# Fitting a minibinder to an IraD/Gp25-like domain

A helical methionine sits in the middle of this site, between a small hydrophobic patch and the neighbouring strands, with acidic side chains nearby. The target is an IraD/Gp25-like domain-containing protein from Eubacteriales, and the binder is a 91-residue helical miniprotein.

Target: MDLSGIEISFNYGDSSEAERKEIIRNVQTLLTTPVGTCPLYRDFGLDVTYLDYPMDLAQNLFAVAAMEAVERWEPRVIVTEVTFEADANGHLKAKVVIANAR

Starting binder: SNYYKILLALLLNLKGGGGIYKVSESLIEVAKKILKKDPKAKKIFKKFIKEVAGDEVDADDFDSLKEYFKDLSAKELLKHAKKFRKIVKEN

Predicted complex (target, then binder):
Amino acid sequence: MDLSGIEISFNYGDSSEAERKEIIRNVQTLLTTPVGTCPLYRDFGLDVTYLDYPMDLAQNLFAVAAMEAVERWEPRVIVTEVTFEADANGHLKAKVVIANAR
Amino acid sequence: SNYYKILLALLLNLKGGGGIYKVSESLIEVAKKILKKDPKAKKIFKKFIKEVAGDEVDADDFDSLKEYFKDLSAKELLKHAKKFRKIVKEN
């Protein structure tokens, strides 16, 4: 499964605009960084083992990987939904919805 | 070898009609094979289901599992995922 992009949506919360923007940036960076590629934080990033699996199973494993990464590295939010949408060229884009953990 | 990730994916995606992500038929098929062929994985999974859902949900009945998990919130699913990880680490 080869993703053309990852889109982050922040579902309603009490967070300030600045805090929401910070969280979205952090989650975007987190989910676009493969684990093991950040020298100072080897565990930082997304577990990309889903790339080893067929499309339908890979989508399920991506959702798990995203949820676990956010739980560990951006605990102010949780992943509540992951969907996949084909772009105009037929490439998949992941849509990840986050919400305040509390 | 990778039974933990497959079974965790099943648990987090078992919700029907919405939620984190719908479970694929391929995930169900692979999970069934793991539970049939790996007694340790089966024991751990049964222990987990008993702890969170009690005796009324049969870990061998995927329709019963879907019924139990279908209405859980993302927060409840995450809590269960943490419990499953703990049980795997302890066994």

All structures and binding outcomes here come from computation, not experiment. Each variant is built on and compared with the incumbent, the best design so far. Replaced residues are always the binder's, and their contact partners are the target's.

## E56K+L77F

Neither loop residue Glu56 nor Leu77 in helix 5 touches the target consistently. For this variant, predicted affinity improves greatly, making it the incumbent. Phe77 grazes target Met67, Lys56 finds no partner, and binder Asn13 gains a hydrogen bond to target Asn60. Other contacts disappear, so the size of the gain is hard to explain.

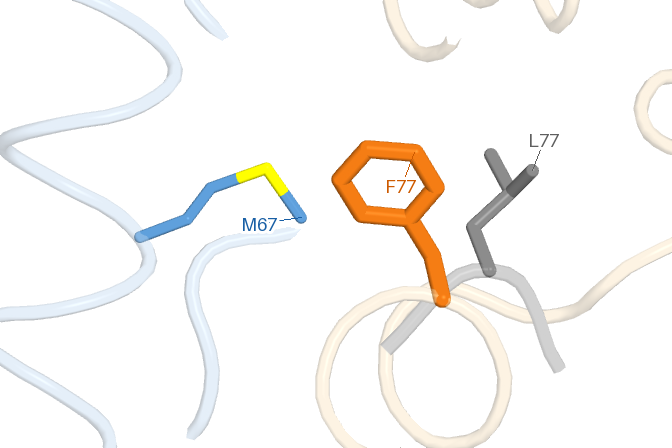
L77F beside target Met67, with the old side chain gray, the new one orange and the target residue blue. Dashes in these pictures mark polar contacts in a single prediction; the text goes by what most predictions agree on, which may be fewer bonds.

## N13S+A74Y

Asn13 in helix 1 hydrogen-bonds to Asn60, while Ala74 in helix 5 brushes Met67, Ile78 and Val79. The computed binding call is a large loss. Ser13 loses the hydrogen bond, and Tyr74 rests against Met67 and Thr80. Serine may be too short, or tyrosine too bulky.

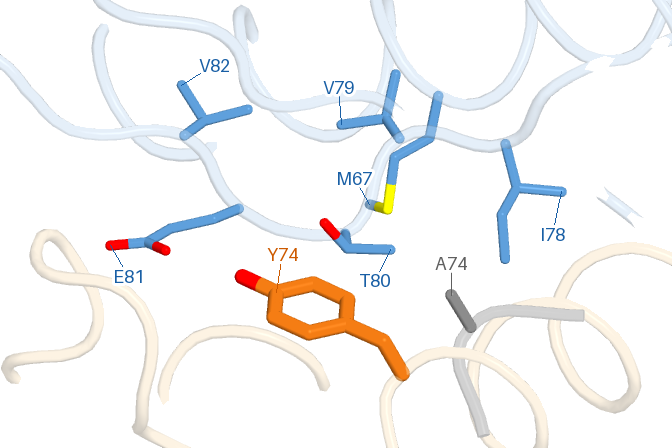
A74Y with target Met67 and the strand from Ile78 to Val82.

## L12Y+K66E

Leu12 in helix 1 covers Ala63, Val64 and Met67; Lys66 in helix 4 has no lasting contact. Predicted binding is strongly enhanced, and both replacements carry forward. Tyr12 keeps those partners and adds Asn60, while Glu66 stays off the interface. Binder Lys5 also gains a hydrogen bond to target Thr49. The broader ring plausibly covers the target helix better.

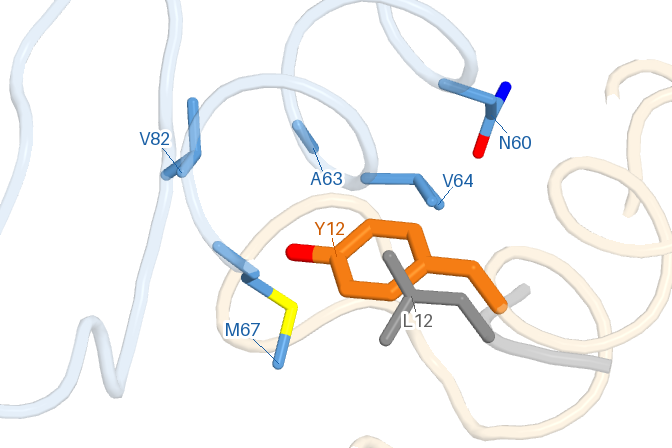
L12Y with target Asn60, Ala63, Val64 and Met67.

## K5V+Y12L+L27V

Lys5 in helix 1 forms a salt bridge with Asp47 and bonds to Thr49. Tyr12 spans the hydrophobic patch, and Leu27 in helix 2 meets Leu57 and Asn60. Modelled affinity declines sharply. Val5 trades its polar contacts for Leu61, Leu12 retains only Val64, and Val27 keeps its partners. The losses along helix 1 seem the likeliest cause.

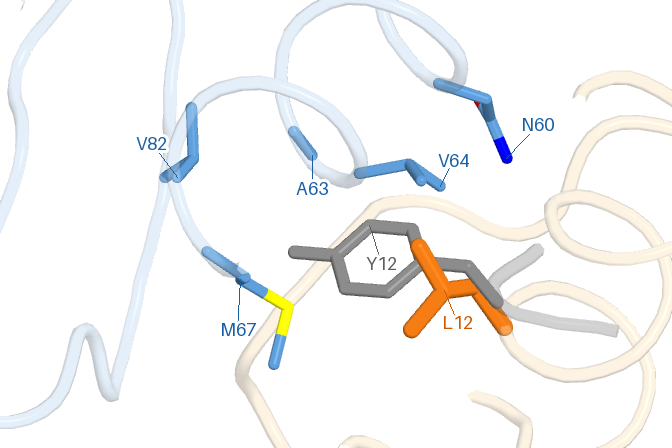
Y12L with target Asn60, Ala63, Val64 and Met67.

## K5R+I6K

Lys5 engages Asp47 and Thr49, while neighbouring Ile6 lies against Tyr53 and Leu61. The predicted binding call is a loss. Arg5 keeps the salt bridge but not Thr49; Lys6 hydrogen-bonds to Tyr53 but leaves Leu61. Positive charge may not make up for the original fit.

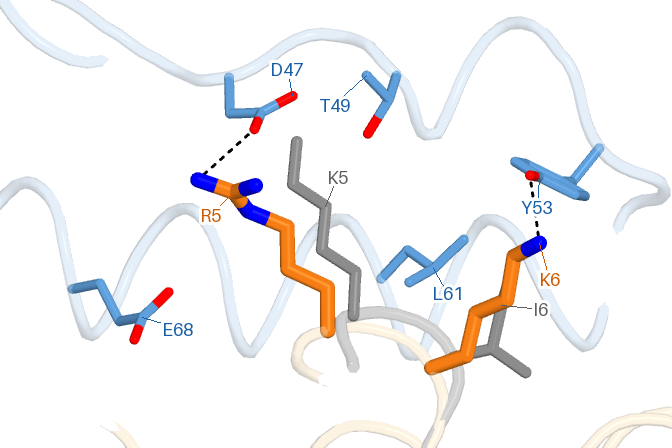
K5R+I6K with target Asp47, Thr49, Tyr53 and Leu61.

## F77L+R85Y

In helix 5, Phe77 now sits against Val64 and Met67, and Arg85 forms a salt bridge with Glu68. Expected binding is greatly diminished. No reliable pose emerges, so new contacts cannot be read. Losing aromatic packing, the charge pair or both could be responsible.

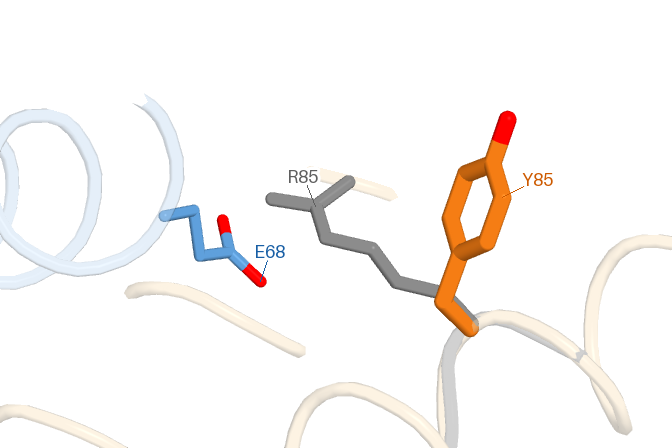
R85Y near target Glu68, with the variant laid onto the incumbent's pose.

## E66K+L72I

Glu66 and loop residue Leu72 lack steady partners. Predicted affinity holds about steady, and the incumbent stays. Neither new side chain engages the target. Restoring Lys66 at no apparent cost suggests that Tyr12 drives the gain from L12Y+K66E.

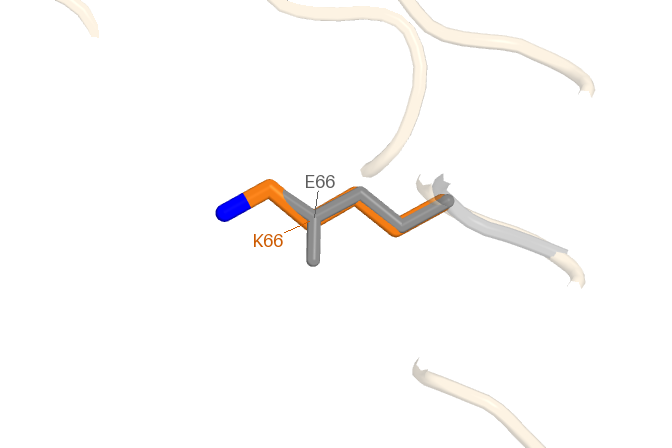
E66K, with no target residue close enough to draw.

## K22E+D71G

Lys22 in a loop and Asp71 in helix 4 also lie outside the interface. The computed binding call is essentially no change, and neither replacement is kept. Glu22 and Gly71 make no lasting contacts, which probably explains the tolerance.

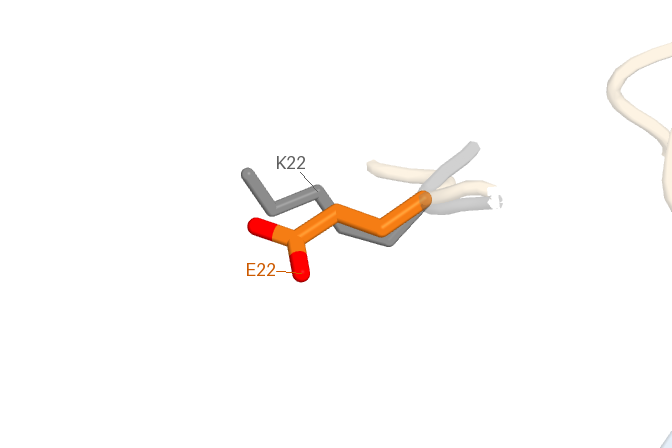
K22E, with no target residue within drawing range.

## S26T+K75L

Ser26 in helix 2 hydrogen-bonds to Asp56. Lys75 in helix 5 leans on Ile78 and bonds to the Ala101 backbone. Modelled binding is diminished. Thr26 keeps its bond and adds Leu57, whereas Leu75 retains only Ile78. The missing backbone bond is a plausible cause, though binder Lys5 also loses target Thr49.

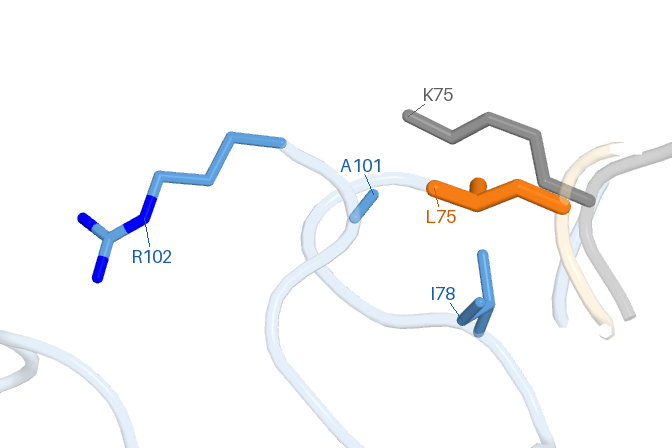
K75L with target Ile78, Ala101 and Arg102.

## K5I+R85Q

Lys5 pairs with Asp47 and bonds to Thr49, and Arg85 pairs with Glu68. Predicted affinity falls steeply, with no dependable pose to inspect. Neither neutral replacement can form a salt bridge, so the binder probably loses charge complementarity with this acidic surface.

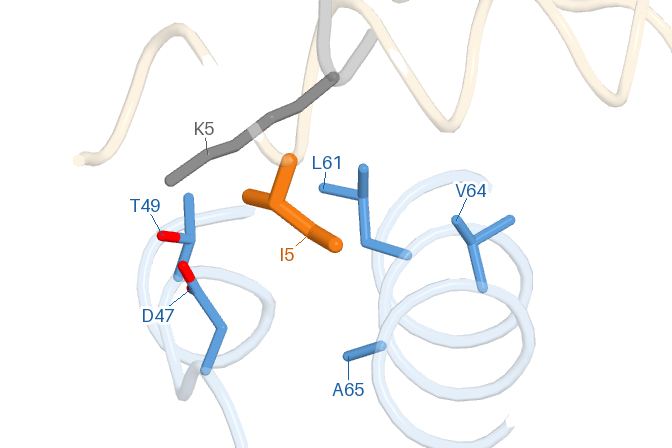
K5I with target Asp47, Thr49, Leu61 and Val64.

## G18A+K82R

Loop residue Gly18 skims Glu81, and Lys82 in helix 5 forms a salt bridge with Glu71. The predicted binding call is no real change, so the incumbent remains. Ala18 brushes Thr83, while Arg82 preserves the bridge. Either positive side chain appears to serve.

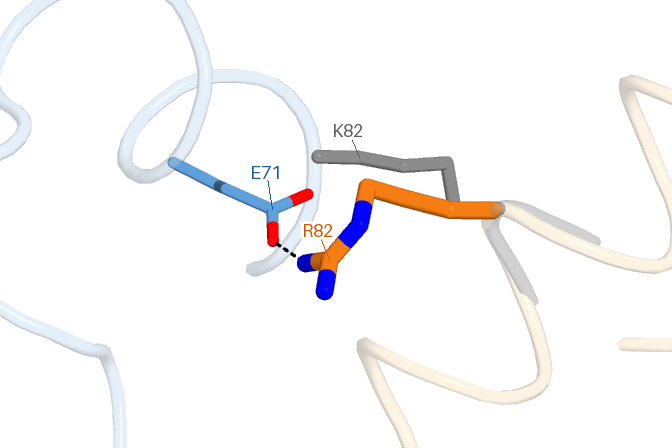
K82R beside target Glu71.

## A74I+L78F

Ala74 lightly touches Met67 and the adjacent strand; Leu78 in helix 5 nestles among Met67, Glu68, Glu71 and Ile78. Computed binding is severely diminished. Ile74 still makes only glancing contacts, and Phe78 keeps just Met67. The added bulk probably stops helix 5 from seating closely.

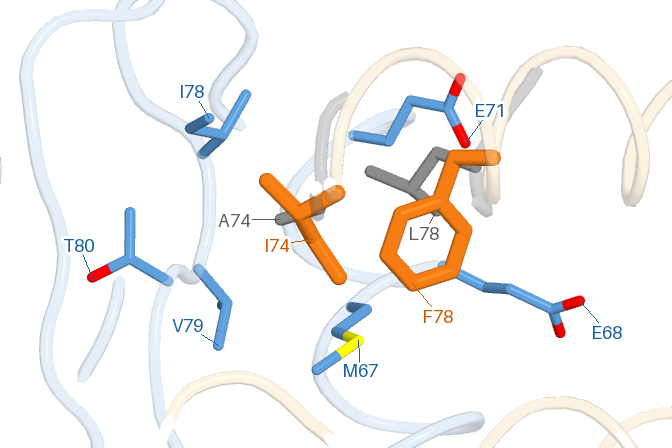
A74I+L78F with target Met67, Glu68, Glu71 and Ile78.

## S24W+V30W

Loop residue Ser24 hydrogen-bonds to Asp56, and Val30 in helix 2 touches Leu57. Expected affinity declines. Trp24 has no steady partner, although Trp30 spreads over Tyr53, Pro54 and Leu57. The wider packing may not repay the lost hydrogen bond.

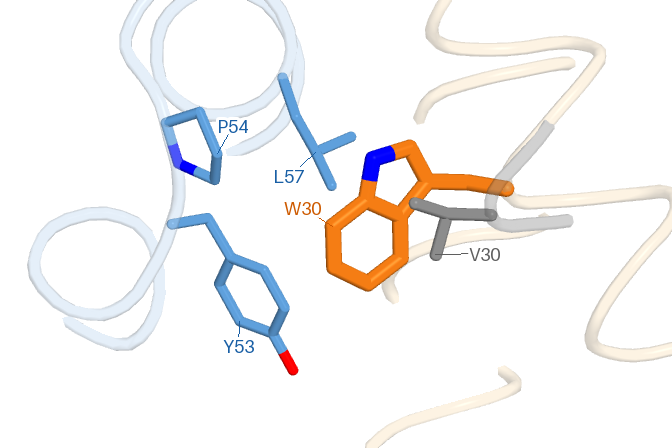
V30W with target Tyr53, Pro54 and Leu57.

## I20N+K22E+L72V

Of these loop residues, only Ile20 has a steady contact, against Phe84. The modelled binding call is a gain, and this variant becomes the incumbent. Asn20 hydrogen-bonds to the Phe84 backbone, while Glu22 and Val72 remain unengaged. An amide suits an exposed strand backbone, making Asn20 the likeliest contributor, though it is never tested alone.

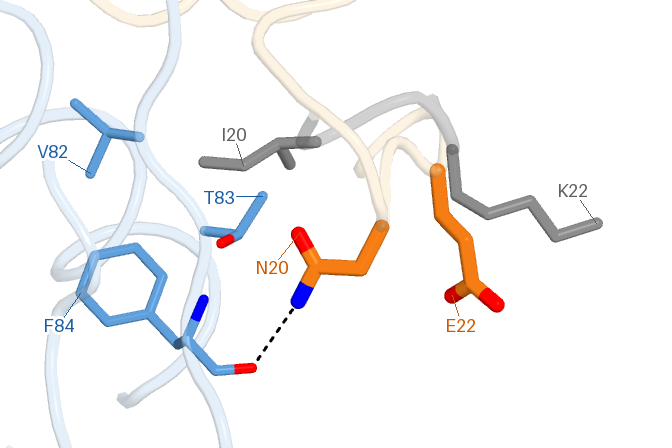
I20N+K22E with target Val82, Thr83 and Phe84, the old binder laid onto the new pose.

## A9S+S26D+L78K

Ala9 in helix 1 touches Asn60 and Leu61, Ser26 bonds to Asp56, and Leu78 fills its niche beside Met67. Predicted binding is greatly diminished. Ser9 shifts to Val64, Asp26 puts negative charge beside Asp56, and Lys78 retains only Glu71. Repulsion and lost hydrophobic packing could both contribute.

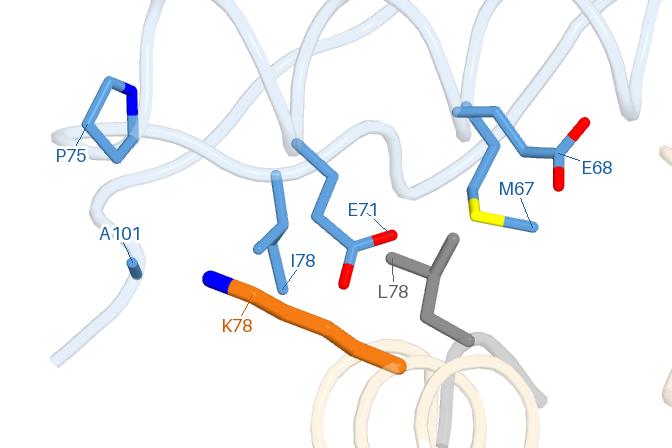
L78K with target Met67, Glu68, Glu71 and Ile78.

## S24Y+L27W

Ser24 bonds to Asp56, and Leu27 lies against Leu57 and Asn60. Computed affinity drops sharply. Tyr24 loses the bond, while Trp27 keeps leucine's partners. As with S24W, losing the serine may matter, and the bulk of Trp27 could add crowding.

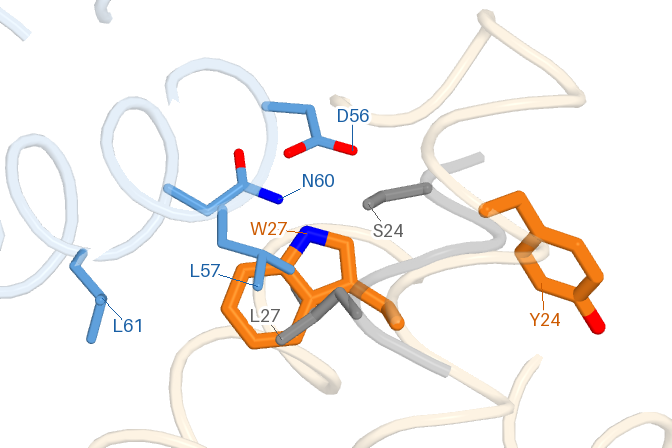
S24Y+L27W with target Asp56, Leu57, Asn60 and Leu61.

## What this target wants

The best design carries L12Y+I20N+K22E+E56K+K66E+L72V+L77F. It has a confidently modelled interface and is predicted to bind far better than the start.

Final binder: SNYYKILLALLYNLKGGGGNYEVSESLIEVAKKILKKDPKAKKIFKKFIKEVAGDKVDADDFDSLEEYFKDVSAKEFLKHAKKFRKIVKEN

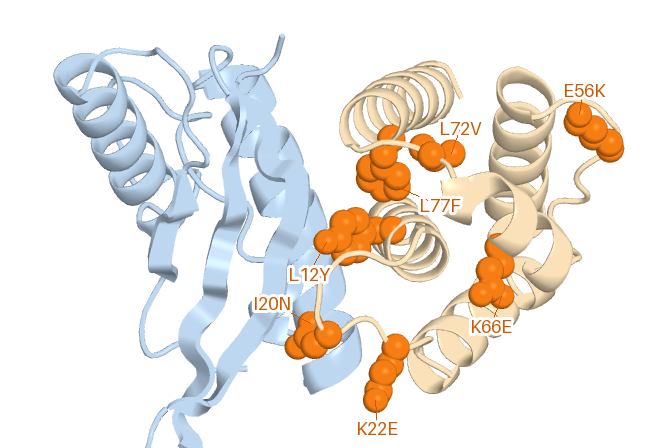
The final complex, with the target pale blue, the binder pale orange and the replaced side chains as orange spheres.

The predictions favor a hydrophobic centre, with aromatic binder residues Tyr12 and Phe77 over target Val64 and Met67, and binder Leu78 fitted alongside. The binder's Ile6, Ala9, Leu27 and Val30 extend that nonpolar surface across target Leu57 and Leu61.

Around it, they favor positive charges at binder positions 5, 82 and 85, facing target Asp47, Glu71 and Glu68 respectively. Small hydroxyl side chains at binder positions 24 and 26 suit target Asp56, while binder Asn20 and Lys75 supply hydrogen bonds to the target backbone.

Because replacements come in groups, individual roles remain inferences. Still, the predictions argue against neutralizing the salt bridges, placing an acid beside target Asp56, or adding bulky side chains at binder positions 24, 27, 74 and 78.